The binder covers a mixed surface on a bacterial polymerase beta nucleotidyltransferase domain-containing protein: a cluster of aspartates, a helix bearing aromatic residues and glutamates, and a neighboring patch of polar side chains with a phenylalanine.

Target sequence: MQRLLTENIDRIRALCISYNVKSLFAFGSVCTDRFNEESDVDLLISFNPMEYGEYADTYFELAEKFENLLHRPVDLVTDKSLSNPYFIESINQTKTLIYGA

The starting design is a nanobody: AVQLQASGGGFVQPGGSLRLSCAASGFTSRIRVMGWFRQAPGKEREFVSAIYIRYGVTYYADSVKGRFTISRDNSKNTVYLQMNSLRAEDTATYYCARSRYYLPDYIPYASVYDVWGQGTQVTVSS

Numbering runs sequentially along each chain, not by an antibody scheme. All structures and effects on binding are computed estimates, untested by experiment. Each variant is built on, and compared with, the best design so far, called the reference.

We begin with R32N, R54S and Y106F. Binder R32, in CDR1, forms salt bridges with target D40 and D75, and R54, in CDR2, with target D40 and D42. Binder Y106, in CDR3, rests against target Y52, Y55 and A56. The prediction is a probable loss in affinity. No reliable bound structure emerges, but removing two positive charges from the aspartate cluster is a plausible cause.

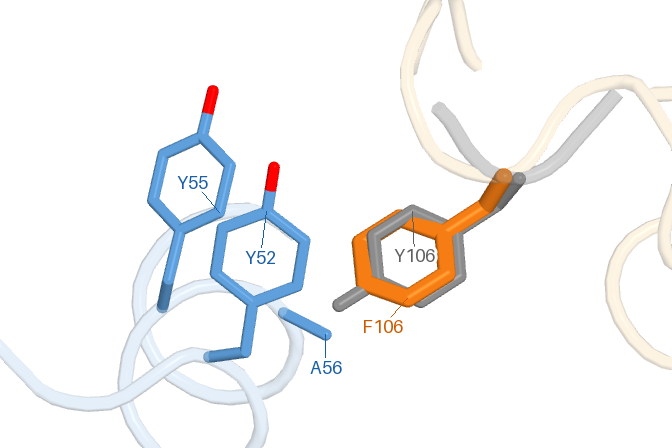
Y106F, with the old side chain in gray, the new one in orange and target Y52, Y55 and A56 in blue. Only one of the repeated predictions is pictured each time, with dashes for its possible hydrogen bonds; the text goes by what most predictions agree on, which may be fewer bonds.

Next come S29D, R54F and R100T. Binder S29 grazes target P73, R54 pairs with the target aspartates, and R100 with target E67. We'd expect weaker binding than the reference's. The new contacts are uncertain, though all three substitutions make the binder more negative against an acidic surface.

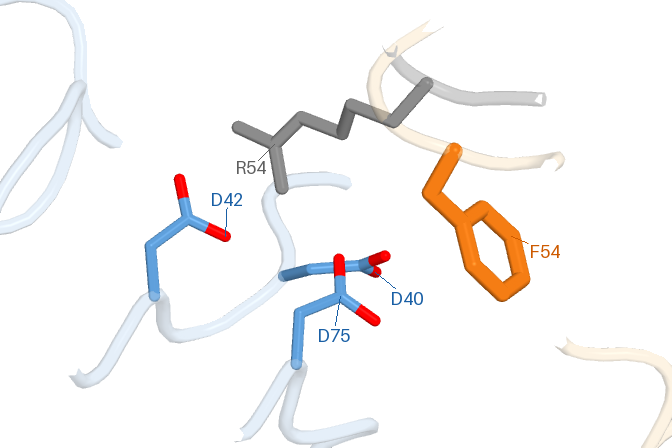
R54F beside target D40, D42 and D75.

Consider R30G, Y101F and Y106R. Binder R30 pairs with target E67, Y101 lies on target Y59, F60 and A63, and Y106 covers the start of that helix. In predicted binding, this variant is inferior to the reference. It cannot be placed confidently, and the three effects cannot be separated.

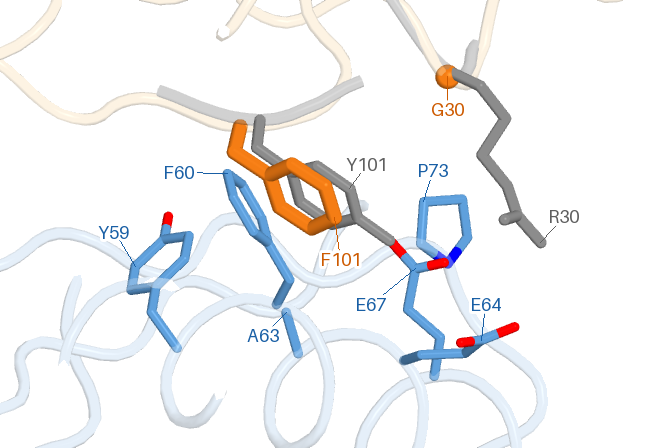
Y101F and R30G with target Y59, F60, A63, E64, E67 and P73.

R32Y, Y55L and L103T involve all three loops. Binder R32 engages the target aspartates, binder Y55 touches target F87, and L103 nestles among target Y55, A56, Y59 and F60. This binder is predicted to underperform the reference. Its pose is unresolved, but a small, polar threonine may fill leucine's hydrophobic site poorly.

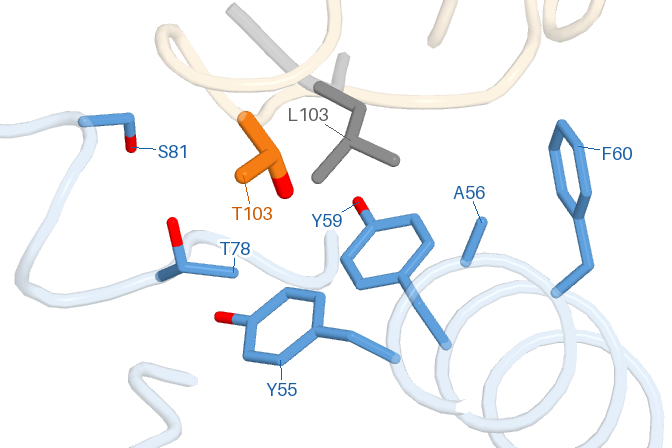
L103T among target Y55, A56, Y59 and F60.

D105E, P108G and Y109R all fall in CDR3. Binder D105 only brushes target K80, while P108 and Y109 make no lasting contact. Once this variant is adopted, the binder is expected to bind more tightly, so it becomes the reference. E105 lies against target K80 and hydrogen-bonds to target Y55, and R109 touches and hydrogen-bonds to target Y52. Longer reach probably helps, and glycine may let the loop adjust, but no single substitution can be credited.

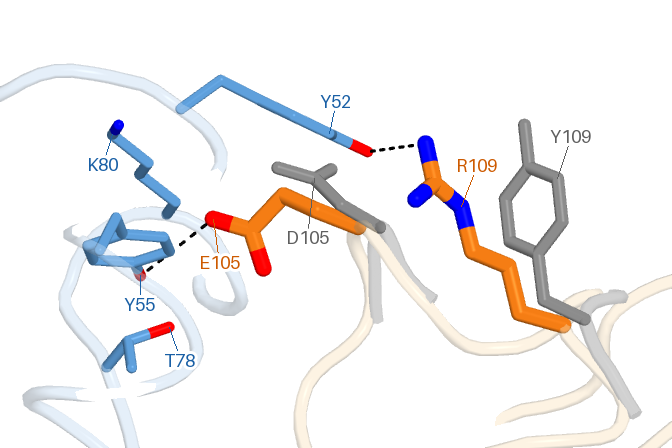
D105E and Y109R with target Y52, Y55, T78 and K80.

Now take R32Q, Y52N and Y106F. Binder R32 and Y52 both engage target D75, the tyrosine also touching target F87, and Y106 here hydrogen-bonds to the backbone of target Y52. The computed verdict is a large loss in affinity. Without a dependable pose, we can only suspect that the short amide and the missing charge loosen the hold on target D75.

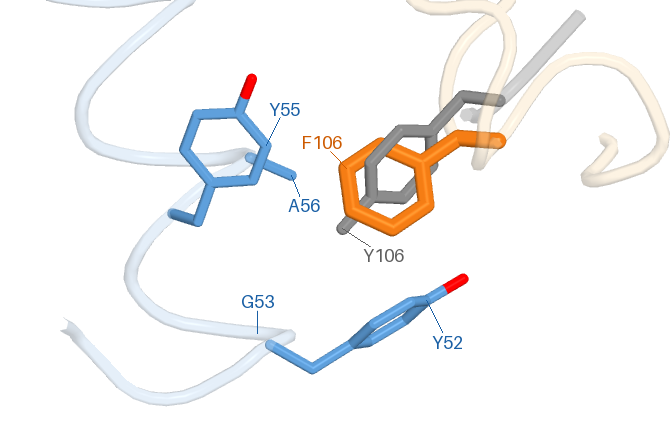
Y106F near target Y52, G53, Y55 and A56.

Y55I, R100Y and R109N replace residues that contact target F87, E67 and Y52, respectively. We'd expect much weaker binding than the reference's. No clear arrangement is found, although losing two arginines would plausibly reduce attraction to this acidic target.

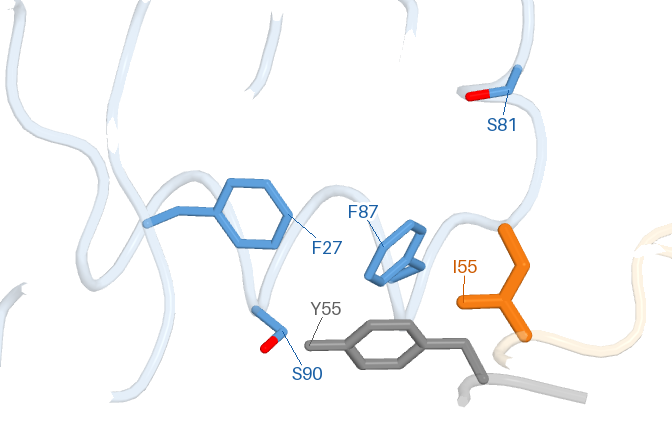
Y55I with target F27, S81, F87 and S90.

With V57I and P104A, we change a CDR2 valine that skims target N84 and a CDR3 proline resting on target S81. For modeled binding, the pair makes the binder superior to the reference, and both are carried forward. I57 packs against target N84 and F87, while A104 and binder Y102 gain hydrogen bonds to target S81. Added hydrophobic bulk and a backbone freed from proline's ring may outweigh the contacts lost, those of binder L103 with target A56 and binder E105 with target Y55.

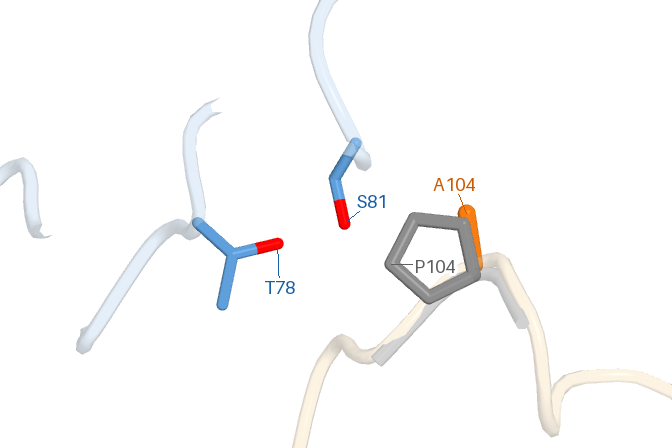
P104A beside target T78 and S81.

The next variant combines R30G, R32Y and I53L. Binder R30 pairs with target E67 and R32 with target D40 and D75, while I53 has no stable contact. This binder is predicted to outbind the reference, and replaces it. Y32 lies across target D40, V74 and D75, hydrogen-bonding to D40 and the backbone of D75. G30 scarcely reaches target P73, L53 stays out of contact, and binder Y102 picks up target V77. Tyrosine's packing and hydrogen bonds may compensate for the salt bridges. Notice that R30G and R32Y each appeared in a losing variant: a group's result need not apply to each member.

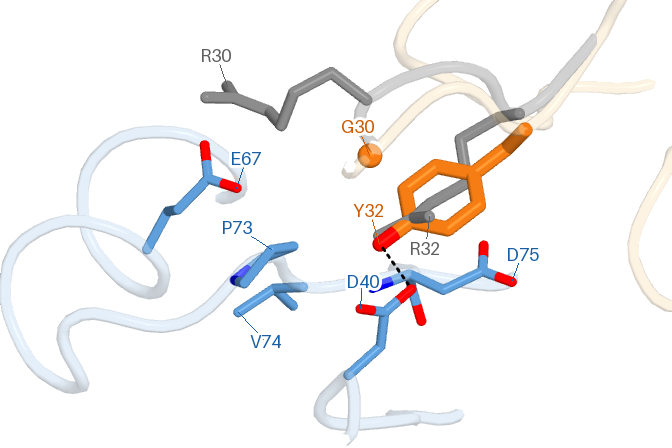
R32Y and R30G with target D40, E67, P73, V74 and D75.

Y32N and V112R alter that tyrosine and a CDR3 valine touching target F60. With these in place, the binder is expected to bind far more loosely. N32 hardly reaches target D40, V74 and D75, and binder R54 loses a salt bridge to target D75, while R112 still touches target F60. Asparagine seems too small, though a charge beside the phenylalanine may also cost something.

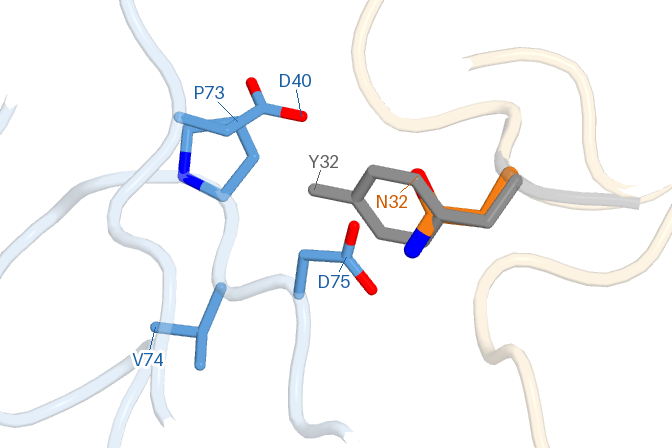
Y32N facing target D40, P73, V74 and D75.

Turn to R54H, I57T and L103E. Binder R54 pairs with target D40, D42 and D75, I57 meets target N84 and F87, and L103 sits among target Y55, Y59, F60 and T78. The prediction reads as a large drop in affinity. The geometry is uncertain, but burying glutamate among aromatic rings and giving up three salt bridges are both likely penalties.

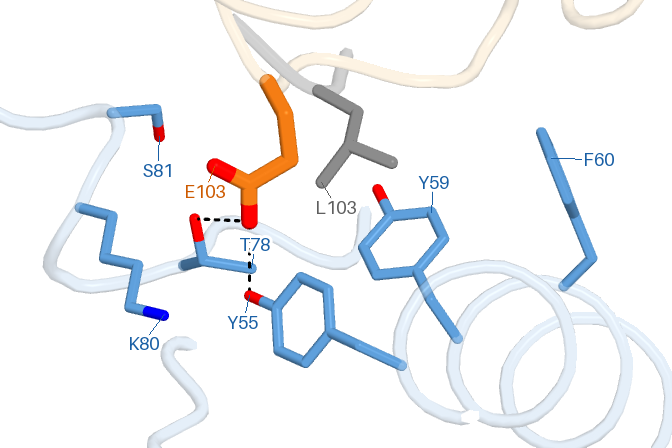
L103E among target Y55, Y59, F60 and T78.

In Y52D, R54N and V112R, the outgoing tyrosine contacts target D75 and F87, the arginine the target aspartates, and the valine target F60. We'd expect binding to fall far below the reference's. No trustworthy pose results. Presumably the aspartate cluster repels a loop that has lost a positive charge and gained a negative one.

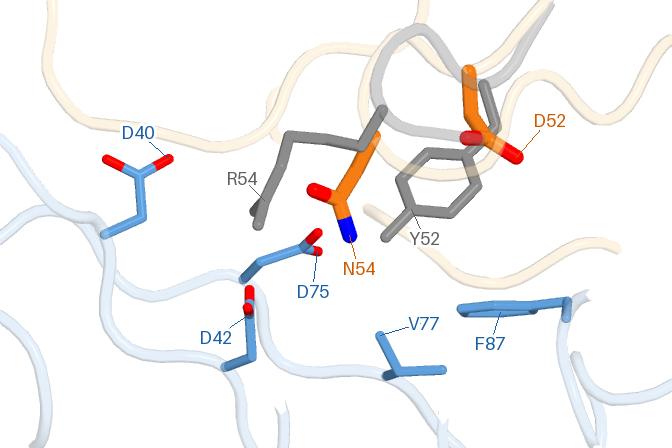
R54N and Y52D, laid onto the earlier design's pose, with target D40, D42, D75, V77 and F87.

Y101R, Y106L and D114Q return us to CDR3. Binder Y101 covers target Y59, F60 and A63, Y106 touches target Y55 and A56, and D114 has no persistent partner. In predicted binding, the variant is on par with the reference, which we keep. R101 preserves the packing and adds salt bridges to target E64 and E67. However, L106 touches only target A56, and binder R54 loses its bridge to target D40, so gains and losses may cancel.

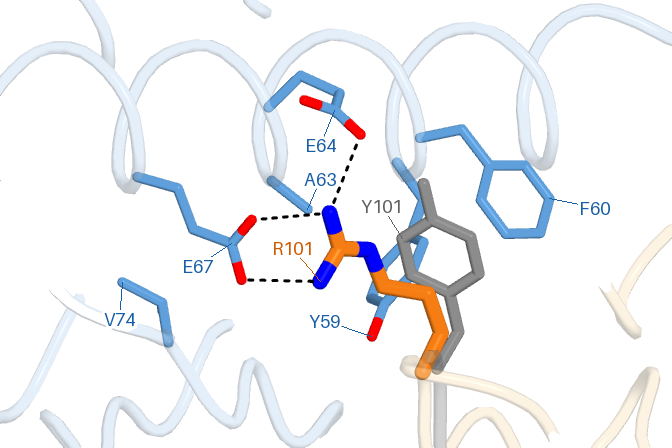
Y101R against target Y59, F60, A63, E64 and E67.

Next are S29R and E105K. Binder S29 lightly touches target D40 and P73, while E105 rests on target K80 and, in this reference, again hydrogen-bonds to target Y55. This binder is predicted to underperform by a wide margin. R29 gains a salt bridge to target D40 and hydrogen bonds to the backbone of target E38 and S39, but approaches target R72. K105 stays beside target K80 and loses the hydrogen bond. Like-charge repulsion at either site could outweigh the new contacts.

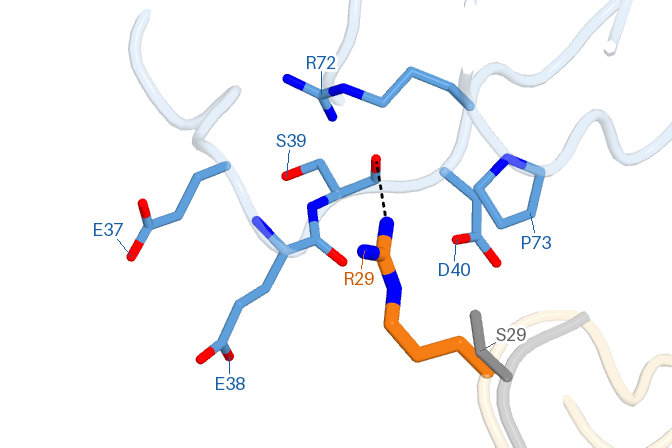
S29R with target E38, S39, D40, R72 and P73.

Now consider Y32L, Y55L and A104Y. Binder Y32 hydrogen-bonds to target D40 and D75, binder Y55 lies on target F87 and S90, and A104 fits against target S81. With these substitutions, the modeled binder holds the target much more loosely. Its placement is unclear, but leucine cannot supply tyrosine's hydrogen bonds, and binder position 104 may lack room for a ring.

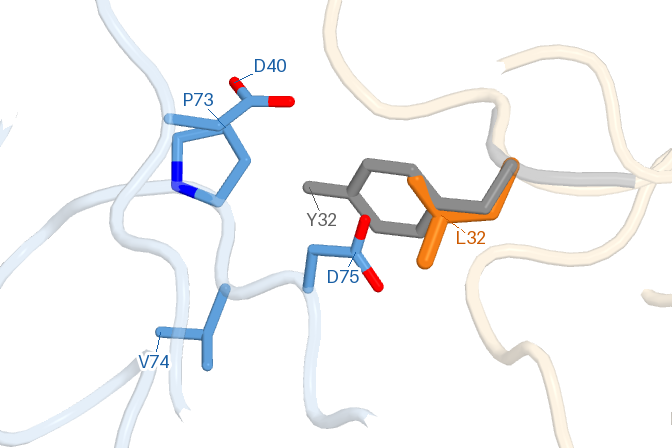
Y32L near target D40, P73, V74 and D75.

Another variant carries S29G, Y102R and E105D. Binder S29 is peripheral, Y102 contacts target V77, S81 and F87, and E105 reaches target Y55 and K80. The estimate is a large loss in affinity. No settled pose shows why, though arginine may suit the tyrosine's largely nonpolar site poorly, and aspartate may be too short to replace glutamate.

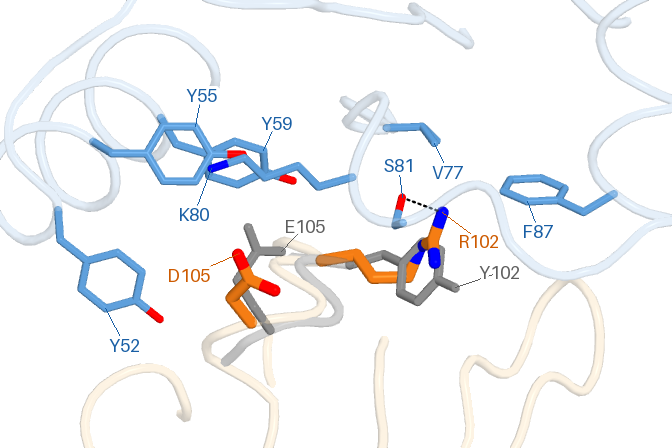
Y102R and E105D with target Y55, V77, K80, S81 and F87.

Y32K and Y101R replace the tyrosine on target D40, V74 and D75 and the one on target Y59, F60 and A63. We'd expect weaker binding than the reference's. K32 forms a salt bridge with target D40 but gives up target V74 and the hydrogen bond to the target backbone. R101 again pairs with target E64 and E67, and binder Y102 loses target V77. Since Y101R appeared in a neutral variant, suspicion falls on Y32K, though neither was tried alone.

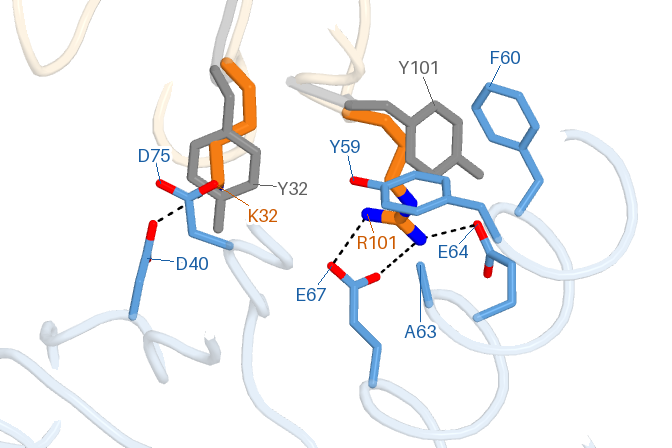
Y101R and Y32K with target D40, Y59, F60, E64, E67 and D75.

The best design overall carries R30G, R32Y, I53L, V57I, P104A, D105E, P108G and Y109R. It is predicted to bind far better than the start, with moderate confidence in its modeled interface.

Final sequence: AVQLQASGGGFVQPGGSLRLSCAASGFTSGIYVMGWFRQAPGKEREFVSAIYLRYGITYYADSVKGRFTISRDNSKNTVYLQMNSLRAEDTATYYCARSRYYLAEYIGRASVYDVWGQGTQVTVSS

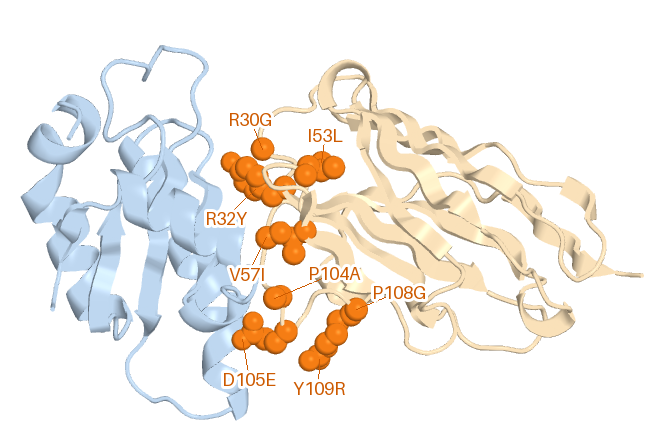
The final complex, with the target in pale blue, the binder in pale orange and side chains that differ from the start as orange spheres.

What does this target want? Because substitutions came in groups, the lessons for single positions are inferences. At the target's aspartate cluster, the predictions favor a binder with arginine at 54 and tyrosines at 32 and 52, combining charge, packing and hydrogen bonds. Along the target's aromatic helix, they favor hydrophobic contact from binder L103, Y106, V112 and Y101, where arginine may also serve, with binder R100 meeting the glutamates. Around target S81 and F87, they favor binder Y55, I57 and Y102, plus a small residue at 104 whose backbone can hydrogen-bond. Glutamate at binder 105 suits the site beside target K80.

The predictions disfavor variants that remove binder R54 or R100, shrink Y32, make position 103 polar, or put positive charge near target R72 and K80. Even on this acidic surface, extra salt bridges do not guarantee better predicted binding when packing and hydrogen bonds are given up for them.